Researcher: The target is an RRM domain-containing protein from Naegleria.

Target sequence: MQNNTSMMKQRLNEEKDKDPEFLKRTICVLELPFVVDEQQVGNFFKKCDGGVKRLEIIRSGALVFSAAFVEFNKQKGKKKAIELSEKVGQEYDVIILSSEDFLEDKIPTRKEASKSAGSKNTTGGPCKNQ

Starting minibinder: SLEEIEERLEDRIEDLRDEYARLVKAMFAEMDKTESEKKKEKIKKKYNKKMEKVWNKILKLNKRLRKVRKALQ

Predicted complex (target, then binder):
Amino acid sequence: MQNNTSMMKQRLNEEKDKDPEFLKRTICVLELPFVVDEQQVGNFFKKCDGGVKRLEIIRSGALVFSAAFVEFNKQKGKKKAIELSEKVGQEYDVIILSSEDFLEDKIPTRKEASKSAGSKNTTGGPCKNQ
Amino acid sequence: SLEEIEERLEDRIEDLRDEYARLVKAMFAEMDKTESEKKKEKIKKKYNKKMEKVWNKILKLNKRLRKVRKALQ
């Protein structure tokens, strides 16, 4: 299956080139079920300040899951979406992260995305900061 | 134990995601058998109902999993 990551990076960079502030208002939603449309994705974030300006679902015809970016009208809306990302992501079975983290390949696994901050009862990785 | 329940929920959710993937692939395979846009829409509607049911099961299990993970904190 072809990976949506490269297609999403291309689209984010194109929009960033048009508007240097684009990433500051924008998040990524990964592993969207194929049946989820733009209206449903917008509803994930209906409580975010200022609302969604626009969003774009990246669909490859051979892929089972889609990806999207969601641009908010205000940076405050993006910040709220990130604050809610664990709850919303688990509620809708998606992965939510900032567009900056996505472009830096800082993509969490589903397990990492679903856990609260400070979950240290699994000590497989190094524990930084006390 | 809560950790065992967490793992069982995670495994069940993964199985449902696999079932979802099979439904999507079956939908496209069936749609490829016809050139009729009307028949393709009928096929999409049939599979969308099945896919939505599976997705709703995943959402219910995720709600339970969130409660379990919160209890493990």

Modeller: All structures and binding effects here are predicted from modelled interfaces, not measured.

Researcher: Is p.Arg17Tyr/p.Tyr20His in the binder's first helix bad news for binding?

Modeller: No, the prediction is good news, and this becomes the working design. Arg17 forms salt bridges with target Glu31 and Asp93 but lies near the like-charged Arg110. Tyr17 plausibly relieves that repulsion while packing on target Phe65 and hydrogen-bonding to Asp93. His20 keeps Tyr20's hydrogen bond to the backbone of target Phe34 and nestles against Pro33, Phe34 and Val35. The binder also shifts, and neither mutation can take sole credit.

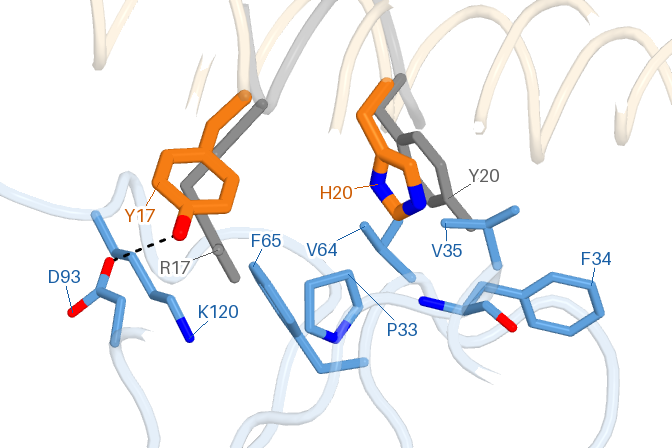
The p.Arg17Tyr/p.Tyr20His sites near target Pro33, Phe34, Phe65 and Asp93, with old side chains gray, new ones orange and target residues blue. In every panel, a dashed line is a polar contact in that particular model; some don't hold up in repeat predictions, and the text doesn't count them.

Researcher: Which way does binding move with p.Asp18Gln/p.His20Phe?

Modeller: Downward in the prediction, with no reliable placement of the binder. Its Asp18 has no lasting target contact, so I suspect position 20, where phenylalanine cannot make histidine's hydrogen bond to the target backbone.

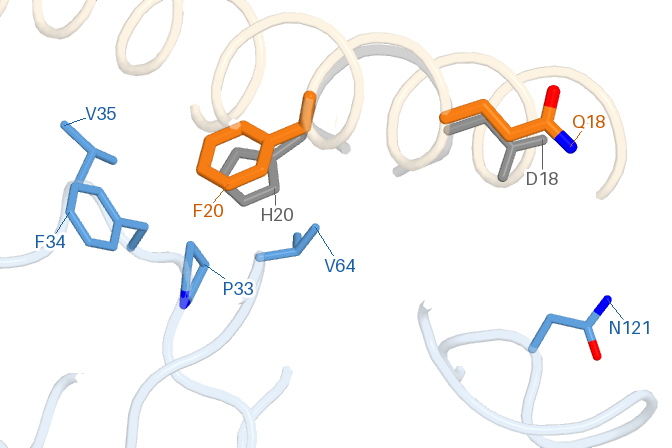
The p.Asp18Gln/p.His20Phe sites with target Pro33, Phe34, Val35 and Val64.

Researcher: Does p.His20Arg/p.Glu52Met improve binding?

Modeller: No, predicted binding is far worse, and the pose is uncertain. Glu52, in the binder's second helix, only grazes target Val35. A long, charged arginine may fit poorly where His20 meets the nonpolar loop around target Phe34, though the mutations aren't separated.

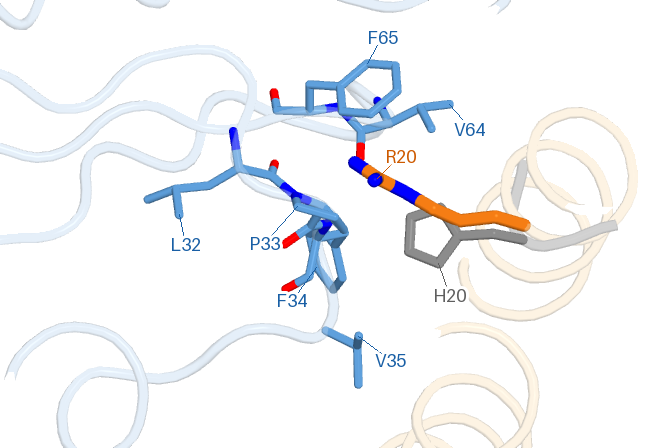
The p.His20Arg mutation laid onto the earlier pose, beside target Pro33, Phe34 and Val35.

Researcher: Is p.Tyr17Ala/p.Trp55Met bad news?

Modeller: Yes, very bad for predicted binding, and no dependable pose emerges. Alanine lacks Tyr17's ring and hydroxyl, while methionine replaces the broad second-helix ring that covers target Pro33, Val35 and Val36. Either loss could be responsible.

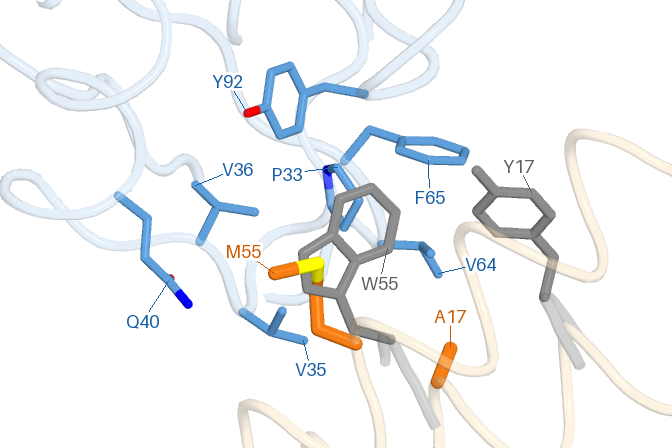
The p.Tyr17Ala/p.Trp55Met sites with target Pro33, Val35, Val36 and Phe65.

Researcher: What direction does binding take with p.Leu65Glu/p.Arg66His?

Modeller: No real change is predicted, so the working design stays. Late in the second helix, neither leucine nor glutamate at binder position 65 holds a target contact. Arg66 packs on target Gln90 and hydrogen-bonds to its backbone, and His66 also hydrogen-bonds to that residue, which may be an even trade.

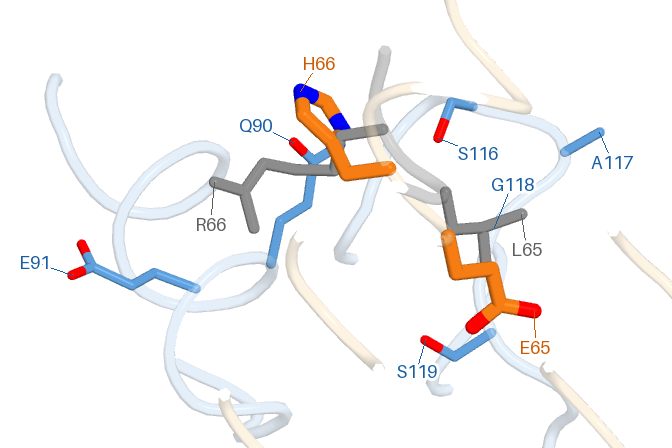
The p.Leu65Glu/p.Arg66His sites near target Gln90 and Glu91.

Researcher: Does p.Arg69Phe improve binding?

Modeller: No, it's predicted to be roughly neutral, and we leave it out. Near the binder's C-terminus, arginine just brushes target Lys115 and phenylalanine just brushes Ser116. Neither seems to contribute much.

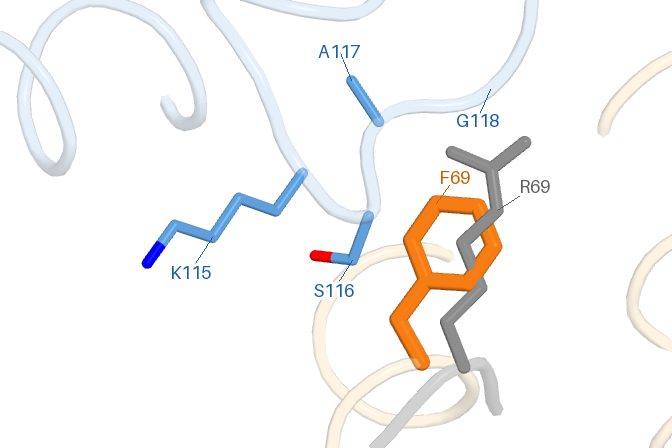
The p.Arg69Phe site beside target Lys115 and Ser116.

Researcher: Is p.Phe28Tyr/p.Arg69Gln bad for binding?

Modeller: Yes, predicted binding weakens. Phe28, in the binder's first helix, rests on target Phe34, Gly61 and Ala62, bridging two loops. Tyr28 keeps only Phe34 as the binder shifts, and Gln69 has no steady partner. Since position 69 has just tolerated a change, the added hydroxyl is the likelier cause.

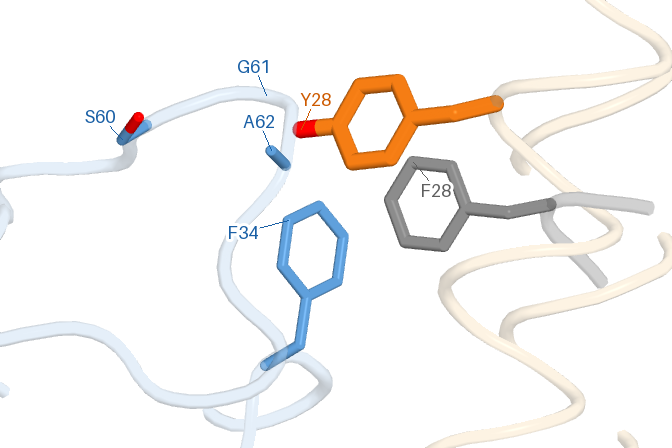
The p.Phe28Tyr site with target Phe34, Gly61 and Ala62.

Researcher: Which way does p.Glu14Met/p.Tyr17Asn take binding?

Modeller: Sharply downward in the prediction, leaving the pose unresolved. Glu14, in the binder's first helix, has no persistent target contact. Asparagine at 17 can hydrogen-bond, but is probably too short to span target Phe65 and Asp93 as tyrosine does.

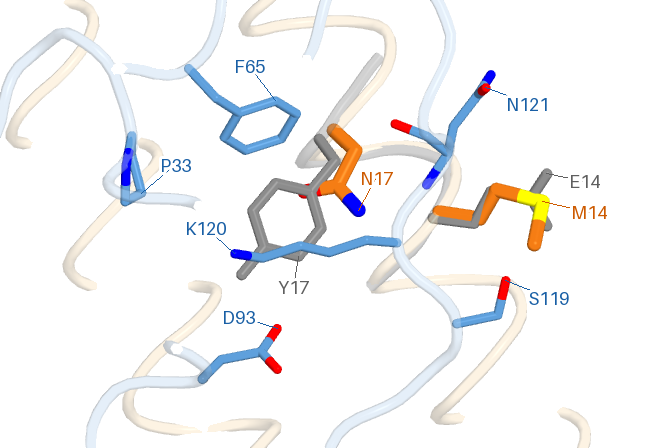
The p.Glu14Met/p.Tyr17Asn sites laid onto the earlier pose, with target Phe65, Asp93 and Lys120.

Researcher: Does p.Tyr17Phe/p.Leu65Ile improve binding?

Modeller: No, it's expected to be far worse, again without a trustworthy pose. Phenylalanine keeps the ring but lacks the hydroxyl for bonding to target Asp93. Binder Leu65 has no steady contact, which points toward that hydroxyl, although isoleucine's weaker preference for helices could contribute.

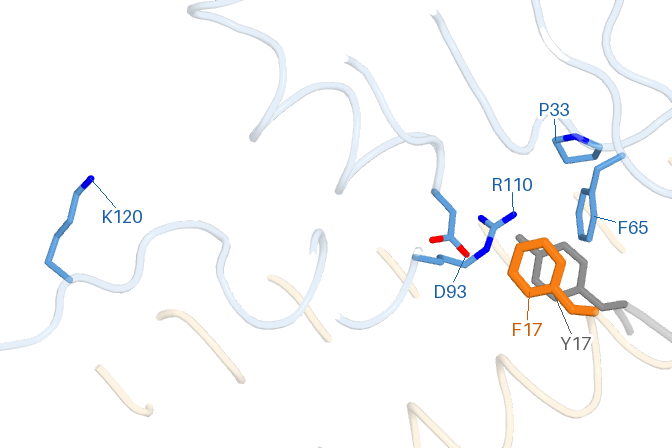
The p.Tyr17Phe site with target Phe65, Asp93 and Arg110.

Researcher: Is p.Glu14Gln bad news?

Modeller: No, it's good news for predicted binding, and it joins the working design. It removes a negative charge from the binder, but neither side chain touches the target steadily, so the contacts don't explain the gain.

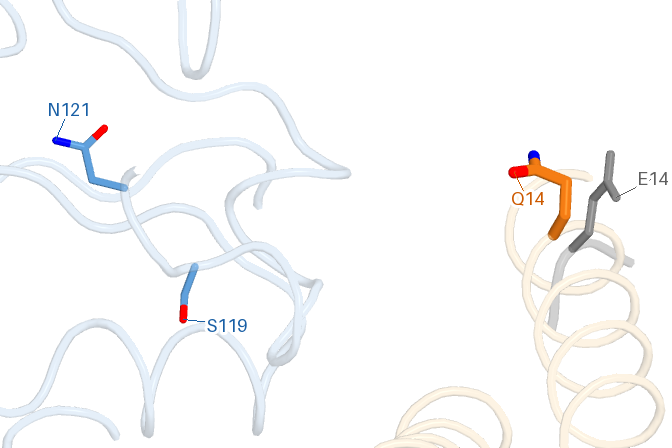
The p.Glu14Gln site with target Ser119 and Asn121.

Researcher: In which direction does p.Asn62Arg change binding?

Modeller: Downward, as modelled. Asn62, in the binder's second helix, hydrogen-bonds to the backbone of target Gln90 and Glu91. Arginine keeps the Gln90 bond and gains packing and a salt bridge with Asp93, but loses the Glu91 bond. The compact amide apparently suits this backbone better, and a new charge pair doesn't guarantee a gain.

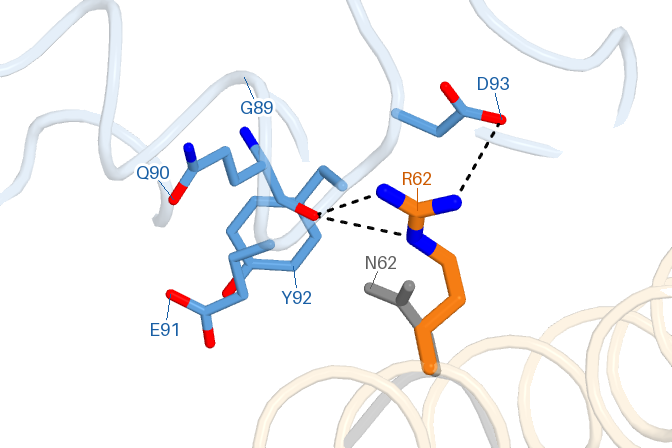
The p.Asn62Arg site, with the old binder laid onto the new pose, near target Gln90, Glu91 and Asp93.

Researcher: Does p.Met27Ile/p.Asn48Gln improve binding?

Modeller: No, predicted binding worsens. Ile27, in the first helix, still meets target Phe34, and Gln48, in the second, only skims Val35, as asparagine does. But the binder shifts, losing hydrogen bonds from its Trp55 to target Gln40 and from its Asn62 to the Glu91 backbone. Branched isoleucine may seat differently from flexible methionine, though either mutation could cause the shift.

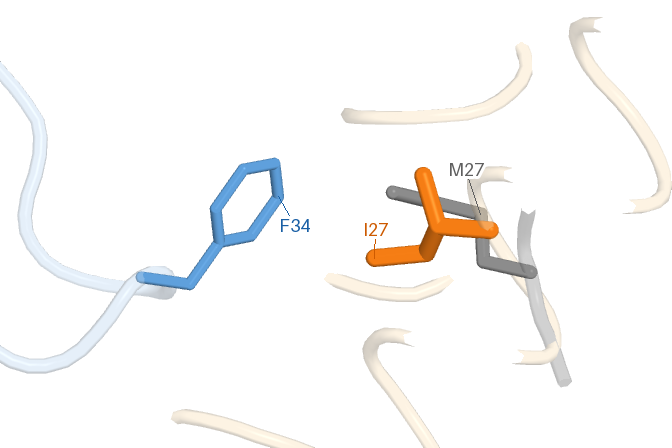
The p.Met27Ile site against target Phe34.

Researcher: Is p.Val24Leu bad news for binding?

Modeller: No, neither good nor bad in the prediction, so we keep valine. This first-helix residue touches target Phe34, and leucine reaches Ala62 and Val64 as well. However, binder His20 loses its backbone hydrogen bond and binder Met51 its contact with target Phe34, so gains and losses may cancel.

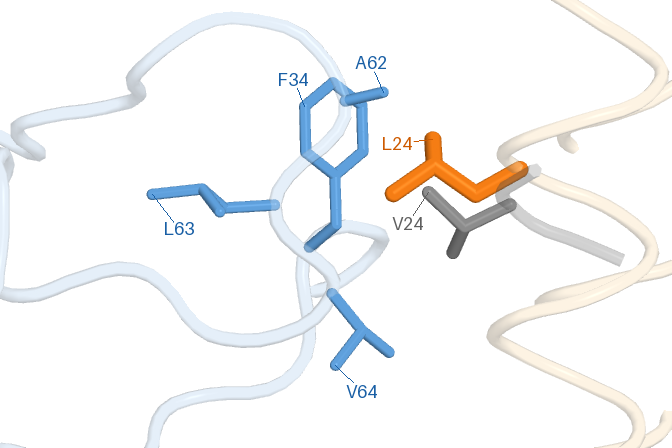
The p.Val24Leu site with target Phe34, Ala62 and Val64.

Researcher: Which way does binding go with p.Phe28His?

Modeller: Steeply downward in the prediction, and the binder has no clear placement. Its Phe28 lies against target Phe34 and Ala62. A smaller, more polar ring is probably a poor match for that hydrophobic surface.

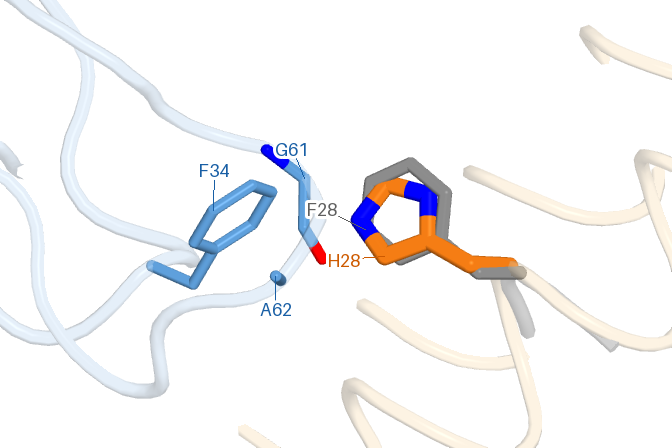
The p.Phe28His site with target Phe34, Gly61 and Ala62.

Researcher: Does p.Asn48Leu improve binding?

Modeller: Yes, according to the prediction, and it enters the working design. Asparagine hardly reaches target Val35, whereas leucine packs against both Phe34 and Val35. Binder His20 also gains contact with Val35. A nonpolar side chain seems to extend the cover over this loop in a way that neither asparagine nor glutamine does.

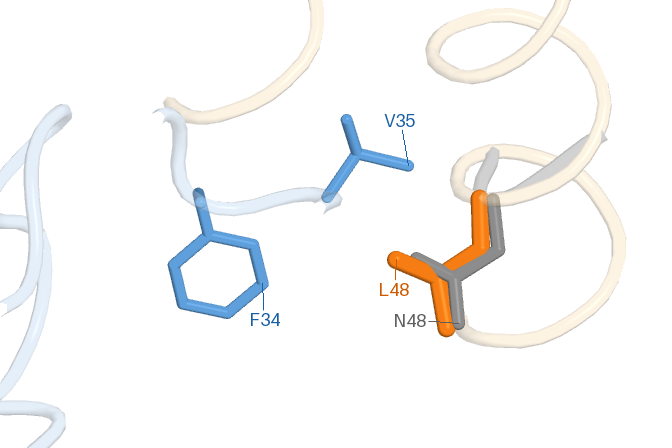
The p.Asn48Leu site, with the old binder laid onto the new pose, beside target Phe34 and Val35.

Researcher: Is p.Trp55Met bad news on its own?

Modeller: Yes, predicted binding is far worse, and the pose becomes unreliable. Binder Trp55 packs against target Pro33, Val35, Val36 and Tyr92 and hydrogen-bonds to Gln40. Methionine has neither the broad ring nor its NH donor, so being hydrophobic appears insufficient here.

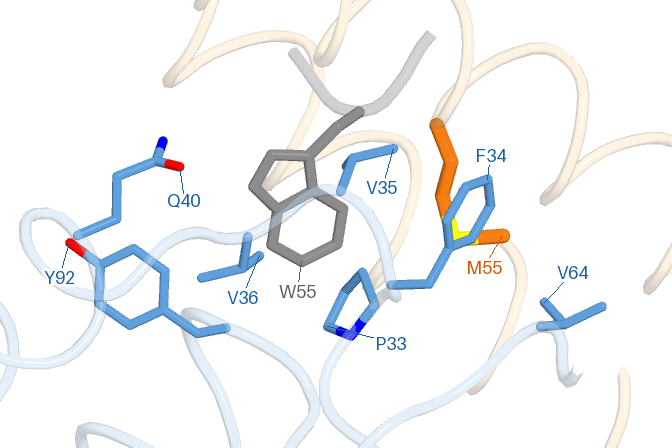
The p.Trp55Met site among target Pro33, Val35, Val36, Gln40 and Tyr92.

Researcher: What is the direction of change for p.Glu52Asp/p.Arg66Leu?

Modeller: Upward: predicted binding improves, and both mutations go into the working design. Asp52 lightly touches target Gln40 as well as Val35, and Leu66 packs on target Gln90 just as arginine does. The binder shifts, but these similar contacts offer no clear explanation, and I can't divide the credit.

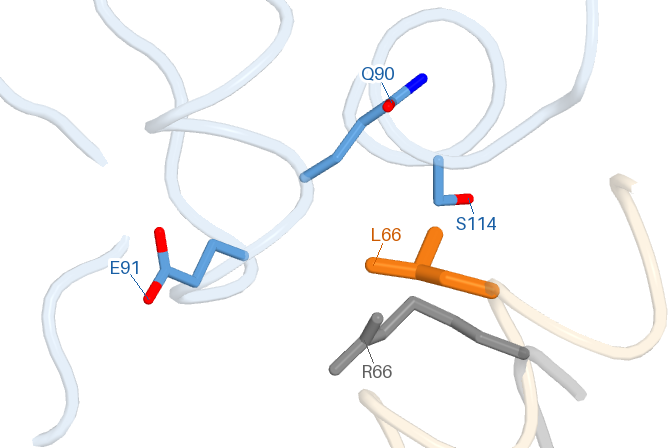
The p.Arg66Leu site near target Gln90 and Glu91.

Researcher: Does p.Tyr17Arg/p.Phe28Asn improve binding?

Modeller: No, it's computed to be far worse. Arg17 forms a salt bridge with target Asp93, but gives up Phe65 and sits against the positive Arg110. Asn28 trades packing on target Phe34 and Ala62 for a hydrogen bond to the Gly61 backbone. The binder moves, and its Trp55 and Asn62 lose their bonds to target Gln40 and Glu91. Both mutations plausibly hurt.

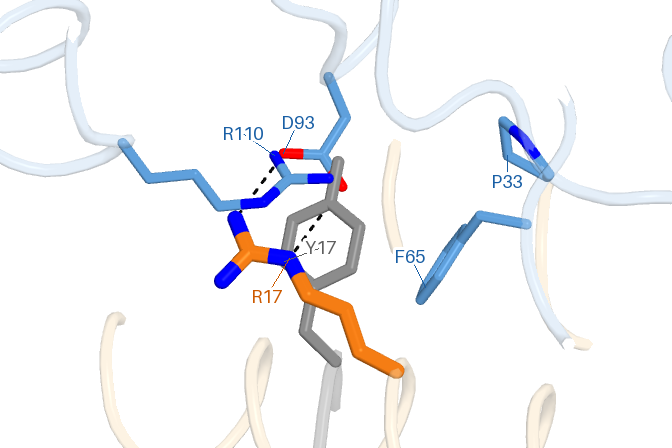
The p.Tyr17Arg site with target Phe65, Asp93 and Arg110.

Researcher: Is p.Phe28Tyr bad news by itself?

Modeller: Yes, predicted binding declines. Tyrosine still touches target Phe34 and Ala62, though the binder shifts, so lost contacts at this site don't account for it. Together with the histidine and asparagine candidates, this suggests that polarity is unwelcome at binder position 28.

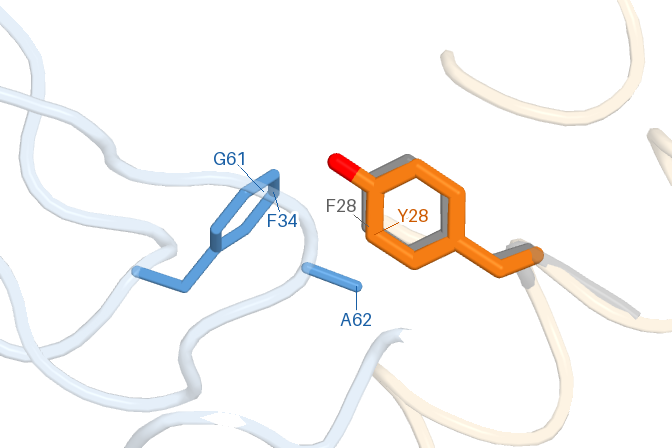
The p.Phe28Tyr site, with the old binder laid onto the new pose, near target Phe34, Gly61 and Ala62.

Researcher: Which design is best overall?

Modeller: The working design carrying p.Glu14Gln/p.Arg17Tyr/p.Tyr20His/p.Asn48Leu/p.Glu52Asp/p.Arg66Leu. It is predicted to bind far better than the starting design, and its interface is modelled with confidence.

Final sequence: SLEEIEERLEDRIQDLYDEHARLVKAMFAEMDKTESEKKKEKIKKKYLKKMDKVWNKILKLNKRLLKVRKALQ

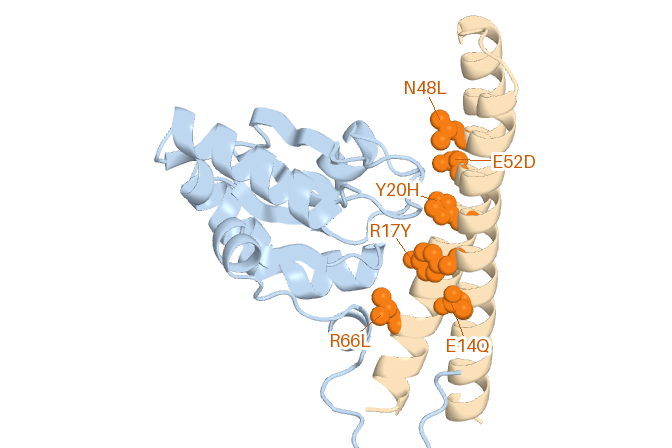
The whole final complex, with the target pale blue, the binder pale orange and side chains that differ from the start as orange spheres.

Researcher: What does this target want from a binder?

Modeller: The predictions favor hydrophobic cover over the target loop from Pro33 to Val36. Binder Val24, Met27, Phe28, Leu48 and Met51 gather around target Phe34, and Trp55 lies across the rest of that loop while bonding to Gln40. Single mutations most directly support phenylalanine at 28, leucine at 48 and tryptophan at 55.

They also favor neutral side chains with well-placed hydrogen bonds: binder Tyr17 to target Asp93, His20 to the Phe34 backbone, and Asn62 to the backbone of Gln90 and Glu91. The case for Tyr17 and His20 rests on paired mutations. Glutamine is preferred to glutamate at binder position 14 for unclear reasons, while position 69 seems tolerant and 66 accepts varied side chains against target Gln90.

The predictions argue against polar groups at binder position 28, methionine at 55, and arginine at 17, 20 or 62, even where it offers a salt bridge. Added contacts seem to help only when the existing hydrogen bonds and packing survive.